Fitting a helical minibinder to an RNase H type-1 domain

The chemical problem at this site is that oily and charged groups sit side by side. The target, an RNase H type-1 domain-containing protein, presents leucine and isoleucine side chains on its strands, with lysines and acidic residues close by. A binder has to cover nonpolar surface while leaving each nearby charge either a partner or access to water. All structures here are models, and the verdict on whether a swap strengthens, weakens or maintains binding also comes from computation, not measurement.

The target sequence: MTQVYIDAATRQDPLQSACGIIFRHDSDIVEYGEYLGDIDNHHAEWQSLIIALRLSLQNNYTSLLIKTDSKIVADSIHKKFVRKEAYKIYLQEYLALEPQFELVIIDWIPRTENKHADTIARRTLNRYS

The starting minibinder, 84 residues long: SVEDLRELEKALEKVLNDDDPAALEYAIKVHERLVKLLLKNVRRFRFSPEEMRIIKRMARKLKAFFRRVGDEEGARIAQAVLNQ

The two are predicted to dock like this:
Amino acid sequence: MTQVYIDAATRQDPLQSACGIIFRHDSDIVEYGEYLGDIDNHHAEWQSLIIALRLSLQNNYTSLLIKTDSKIVADSIHKKFVRKEAYKIYLQEYLALEPQFELVIIDWIPRTENKHADTIARRTLNRYS
Amino acid sequence: SVEDLRELEKALEKVLNDDDPAALEYAIKVHERLVKLLLKNVRRFRFSPEEMRIIKRMARKLKAFFRRVGDEEGARIAQAVLNQ
């Protein structure tokens, strides 16, 4: 079982986003940050999930407990529904990736429980200023 | 590990307690995959008594869920975990 924390950071003027991802596997902690470009926070939250899934496959992590503080992302997956057309591609991509895993659980957590991933996202964003 | 099983059980409680019918398909899929994974692992690996207690506690909750939604195959697999 791999625990994966995901978060995104976004700033304005100019619009810039980055993700922070924390992998906890066999007592190891691995940090990952990636600059995402000039996208809004909702796009960034979705892209952080997709990146986490692809990195997990690359590392042969097949049983995931993914923790996000984005209620919209968690609810969209739990209900298999995205209202806004601009974000539907991410749900489609999640549904295409998910069968490659033995188990993927998307767990919503309060923002106060996601501080480490938030720190990585903000640090990554600041390095690309 | 015991910590991983505790986090999994905590996440499972959230899904089990969500009574939104729009999320039922997700809940069934996740619970079916989980119970199959639990059975596979208890047959292949040795777990500590504390780990087995957590696994069996989850299996009892999963069995109750599967009976509630009418998934007899899922309930049967959950019982197989309890019999380990």

The binder meets the target with its first two helices and the loop between them. Helix 1 faces target M1, Q3, L65, K67 and D107, while helix 2 runs from target H78, K79 and K80 past I105 to E98, E102 and L103. Each mutant is made from the working design, meaning the best one so far, and is compared with it.

A23V changes an alanine early in helix 2 that rests against target H78. The swap is predicted to be harmless, with no advantage, so it is not kept. Valine holds on to H78 and also reaches target K79, but touching a flexible lysine probably adds little.

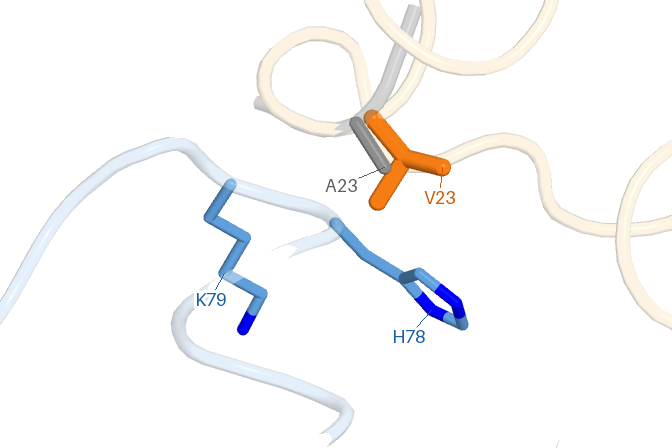
Binder swap A23V beside target H78 and K79, with the old side chain in gray, the new one in orange and target residues in blue. Each close-up shows one of several predicted models, with close polar atoms joined by dashes; a bond that most other predictions lack is treated as absent in the text.

A11F puts an aromatic ring on helix 1, where the alanine sits against target L65 and D107. Predicted affinity is lower, and alanine stays. The phenylalanine touches target I105 and D107 but gives up L65. A likely reason is that the helix lies too close to the strands here to take a ring without disturbing the fit.

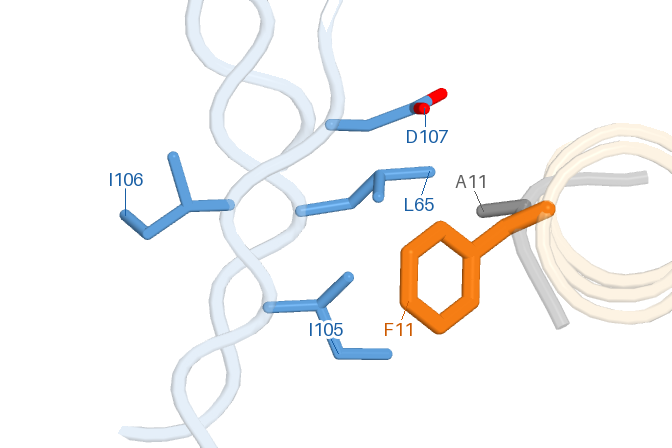
Binder swap A11F with target L65, I105, I106 and D107.

D4M replaces an aspartate near the start of helix 1 that hydrogen-bonds to target Q3. This swap is expected to enhance affinity, and the mutant becomes the working design. Methionine trades the hydrogen bond for packing against target M1 and Q3, and on helix 2, binder L37 shifts its contact from target L103 to E102. An exposed hydrogen bond competes with water, so a flexible nonpolar chain covering both target residues is plausibly worth more.

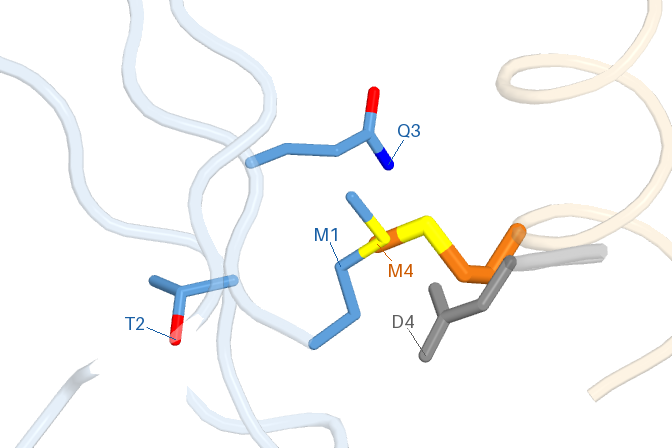
Binder swap D4M with target M1, T2 and Q3.

L34R, made with M4 now in place, changes a helix 2 leucine that contacts target L103. It is predicted to be very harmful and is dropped. The model no longer settles on a reliable binding arrangement, so there are no new contacts to read. Presumably a long, charged side chain is hard to accommodate against the target leucine.

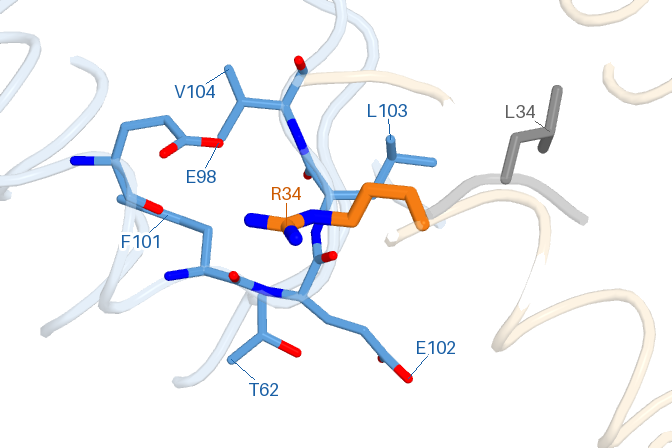
Binder swap L34R, overlaid on the working design's pose, with target T62, E98, F101, E102, L103 and V104.

A23I brings a larger branched side chain to the alanine beside target H78. Predicted affinity is about the same, and the working design is unchanged. Like valine, isoleucine touches both target H78 and K79, which suggests that there is room here but little reward for more hydrocarbon.

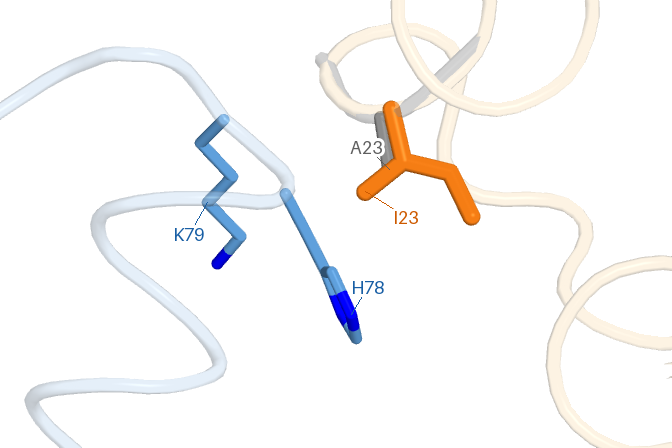
Binder swap A23I next to target H78 and K79.

R33K exchanges one positive residue for another on helix 2, where the arginine forms a salt bridge with target E98. The swap is predicted to be harmless and is not carried forward. Lysine makes the same bridge, so this pairing does not seem to need arginine's particular shape.

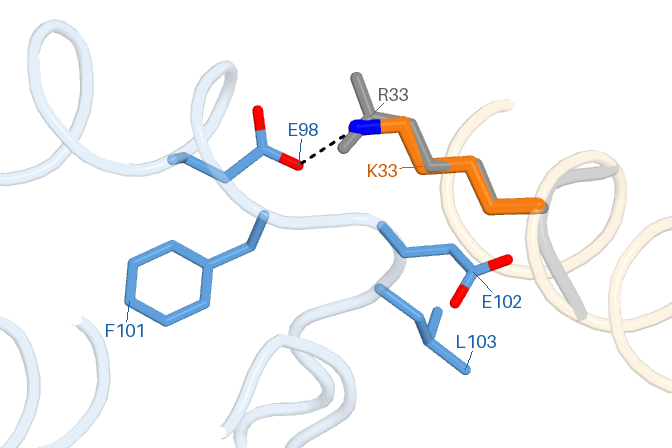
Binder swap R33K with target E98, F101, E102 and L103.

A11K places a lysine where the working design's alanine lies against target D107. It is expected to reduce affinity sharply, and A11 is retained. The binder cannot be placed on the target with confidence. A lysine near an aspirate might look like a ready salt bridge, but taken with the phenylalanine result, this points to a shortage of space, perhaps compounded by the cost of burying a charge.

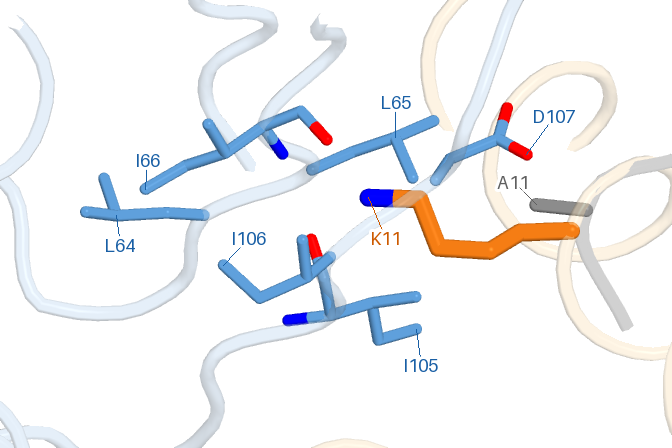
Binder swap A11K, overlaid on the working design's pose, with target L64, L65, I66, I105, I106 and D107.

R33H replaces the arginine that pairs with target E98 by a shorter, mostly neutral ring. Predicted affinity hardly moves, and arginine stays. Histidine only grazes target E98, E102 and L103, while binder L37 regains its contact with L103. Either the salt bridge contributes little or the recovered packing makes up for it, and this mutant cannot separate the two.

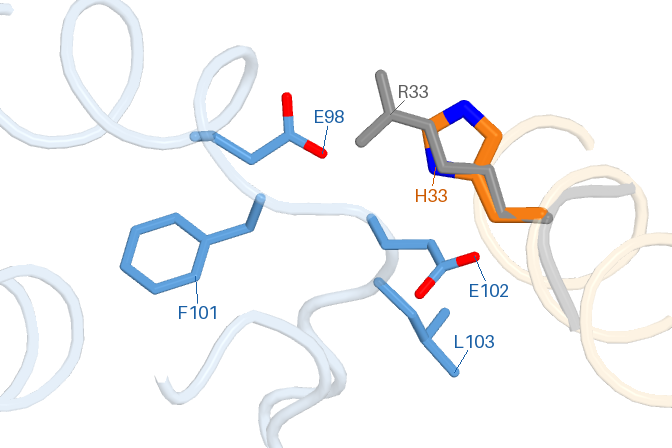
Binder swap R33H with target E98, F101, E102 and L103.

E7K reverses the charge of a helix 1 glutamate that lies against target Q3 and forms a salt bridge with target K67. Predicted affinity is far lower, so the swap is discarded. No dependable model of the complex emerges. The simplest reading is that an attraction to K67 has become a repulsion, although a reversal does not show what merely removing the charge would cost.

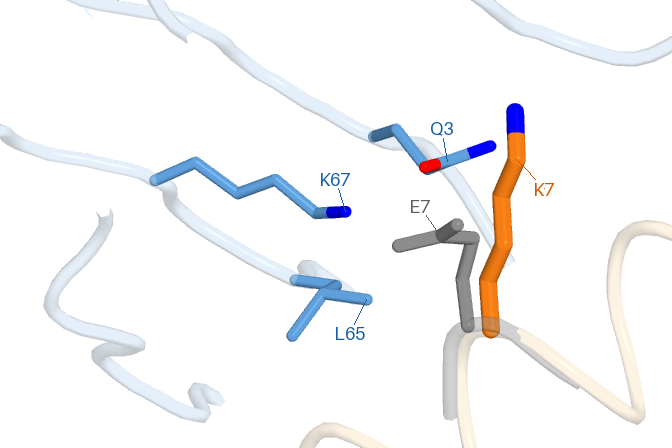
Binder swap E7K with target Q3, L65 and K67.

L8P changes the neighboring leucine in helix 1, which contacts target M1. The swap is predicted to be severely harmful, and leucine is kept. The binder's position on the target becomes uncertain. Proline lacks the backbone NH that a helix uses for hydrogen bonding, so the damage may come from distorting helix 1 as much as from losing the leucine's packing.

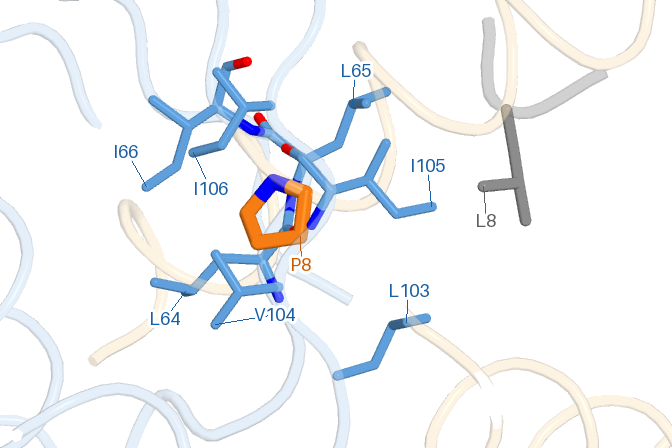
Binder swap L8P, overlaid on the working design's pose, with target L64 to I66 and L103 to I106.

K14R alters a helix 1 lysine that makes a salt bridge with target D107 and a hydrogen bond to the backbone of target W108. It is expected to leave affinity much as it is, and is not adopted. Arginine keeps the bridge and lies against D107 but loses the backbone bond, apparently an even trade.

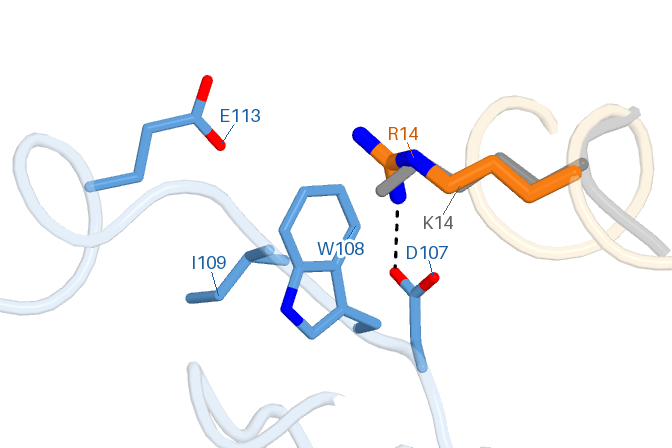
Binder swap K14R with target D107, W108, I109 and E113.

K14N puts a short, neutral amide in place of that same lysine, the partner of target D107 and W108. This too is predicted to be harmless, and lysine remains. Asparagine hydrogen-bonds to D107, with neither the salt bridge nor the backbone bond. A polar contact with D107 seems to be enough, with or without a charge.

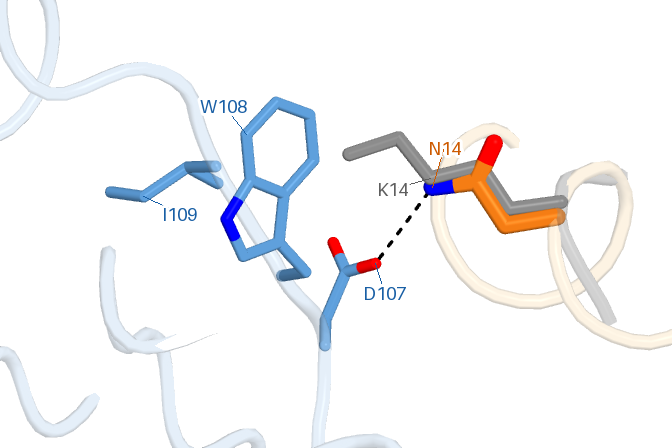
Binder swap K14N with target D107, W108 and I109.

E25D shortens a helix 2 glutamate that pairs with target K80. Predicted affinity is essentially unchanged, and the working design keeps E25. Aspartate makes no lasting contact with the target, probably because it falls short of the lysine. Ion pairs in water often give little net gain, and this appears to be one of them.

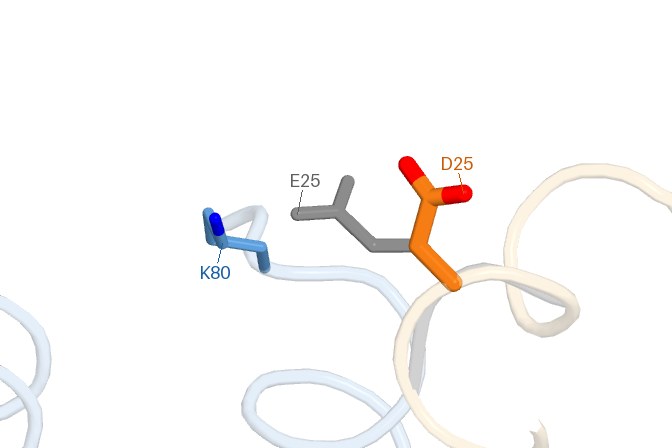
Binder swap E25D with target K80.

A23Q tries a polar side chain at the alanine that touches target H78. The swap is predicted to be neutral and is left behind. Glutamine contacts target H78 and K79, and binder L37 moves from target E102 to L103. Polar and nonpolar replacements behave alike here, as one would expect at a partly exposed rim.

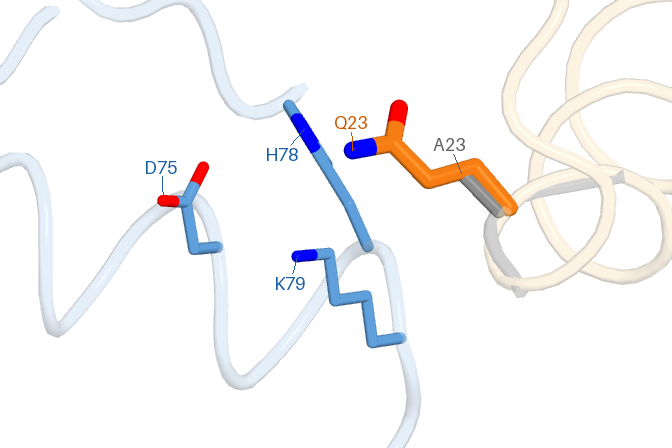
Binder swap A23Q with target D75, H78 and K79.

A23V comes up again, this time in the design carrying M4, where the alanine still rests on target H78. Once more predicted affinity holds steady, and alanine stays. Valine adds the same contact with target K79 as before, so the change on helix 1 does not seem to have altered what this position accepts.

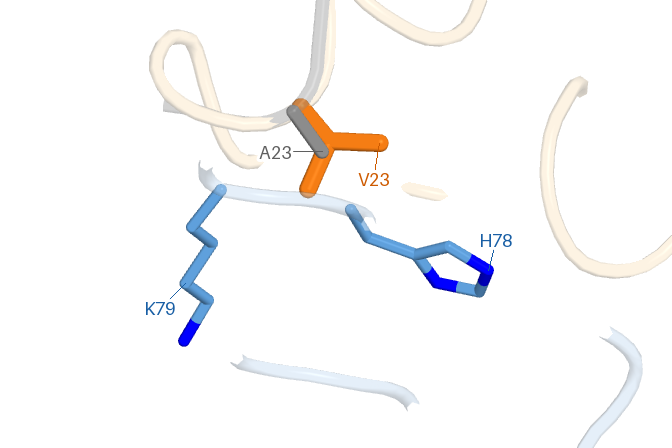
Binder swap A23V with target H78 and K79.

L34A trims the helix 2 leucine that contacts target L103 down to a methyl group. It is predicted to be helpful and joins D4M in the working design. The alanine itself only brushes L103, but contacts change across both helices. Binder L12 now meets target I105, binder R33 hydrogen-bonds to the backbone of target F101, binder A11 moves from target D107 to L65, and binder L37 lets go of target E102. Removing bulk may let the helices seat more comfortably on the strands, which would also fit the poor showing of the long arginine here.

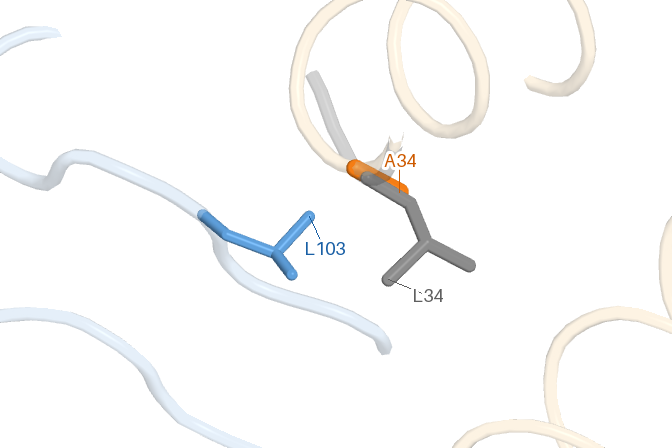
Binder swap L34A with target L103.

H31A removes a helix 2 histidine that has no persistent contact with the target. Predicted affinity is higher, and the working design becomes D4M/H31A/L34A. Alanine makes no steady contact either. Elsewhere, binder A11 regains target D107, binder R33 adds a hydrogen bond to the backbone of target E98, and binder L12 loses target I105. The contacts do not clearly explain the gain, which may be an indirect effect of how the binder's own helices pack.

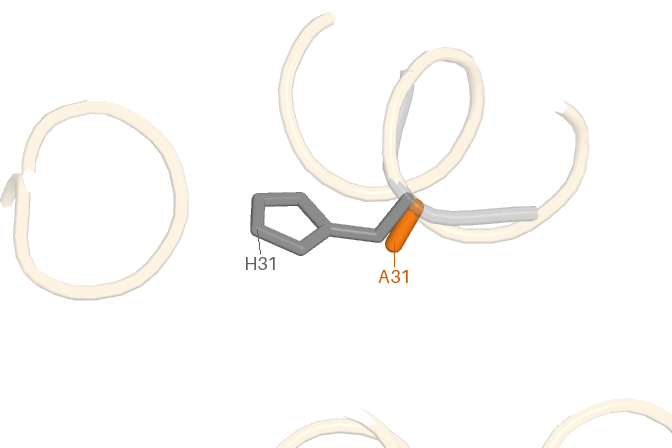
Binder swap H31A, with no target residue near enough to be drawn.

L37R changes a leucine farther along helix 2 that, in this working design, lies against target L103. The swap is predicted to be harmless but no improvement, so leucine stays. Arginine touches target M1, S63, E102 and L103, with a hydrogen bond to S63 and a salt bridge to E102. The cost of stripping water from a long, charged side chain and holding it still may cancel what those contacts offer.

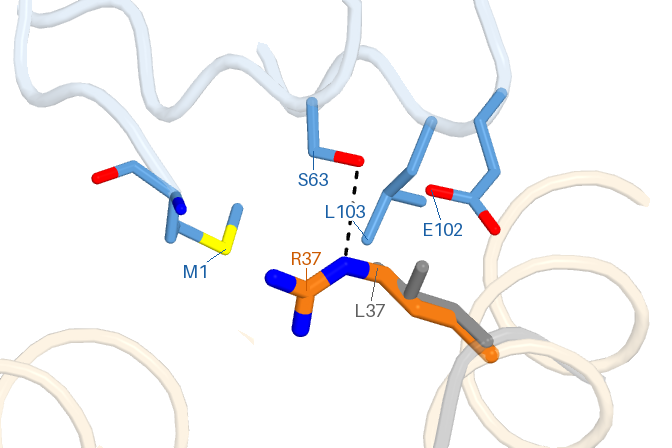
Binder swap L37R with target M1, S63, E102 and L103.

The best design overall is D4M/H31A/L34A. Its predicted affinity is far higher than that of the starting design, and its interface is modelled with confidence.

Its sequence: SVEMLRELEKALEKVLNDDDPAALEYAIKVAERAVKLLLKNVRRFRFSPEEMRIIKRMARKLKAFFRRVGDEEGARIAQAVLNQ

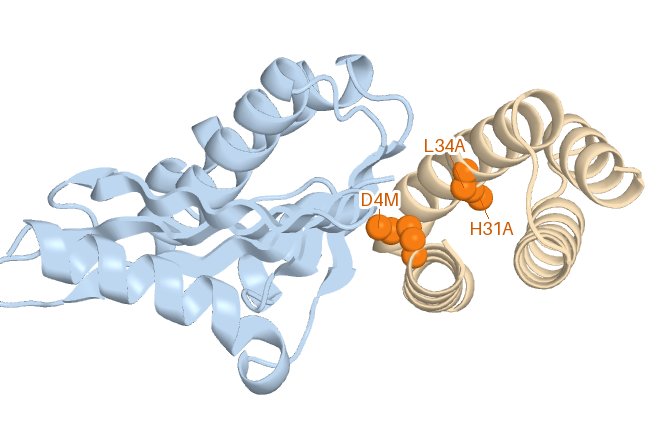
The whole final complex, with the target in pale blue, the binder in pale orange and the side chains changed by D4M/H31A/L34A as orange spheres.

For this target, the predictions favor a close fit with small residues in the tight places. On binder helix 1, that means methionine at position 4 to cover target M1 and Q3, glutamate at 7 opposite target K67, a helix-compatible residue such as leucine at 8, and alanine at 11 against target L65 and D107. On helix 2 they favor alanine at 34, next to target L103, and at 31, off the contact surface. Binder Y26, which lies against target I77 and H78 and hydrogen-bonds to the I106 backbone, and binder V30, on target I105, are also part of the modelled interface, though no mutant tests them.

Binder positions 14, 23, 25, 33 and 37 accept the replacements tried with little change in predicted affinity, even when a salt bridge comes or goes, so extra contacts alone are a poor guide. What the predictions disfavor is bulk at position 11, a long positive side chain at 11 or 34, a positive charge facing target K67, and proline within helix 1.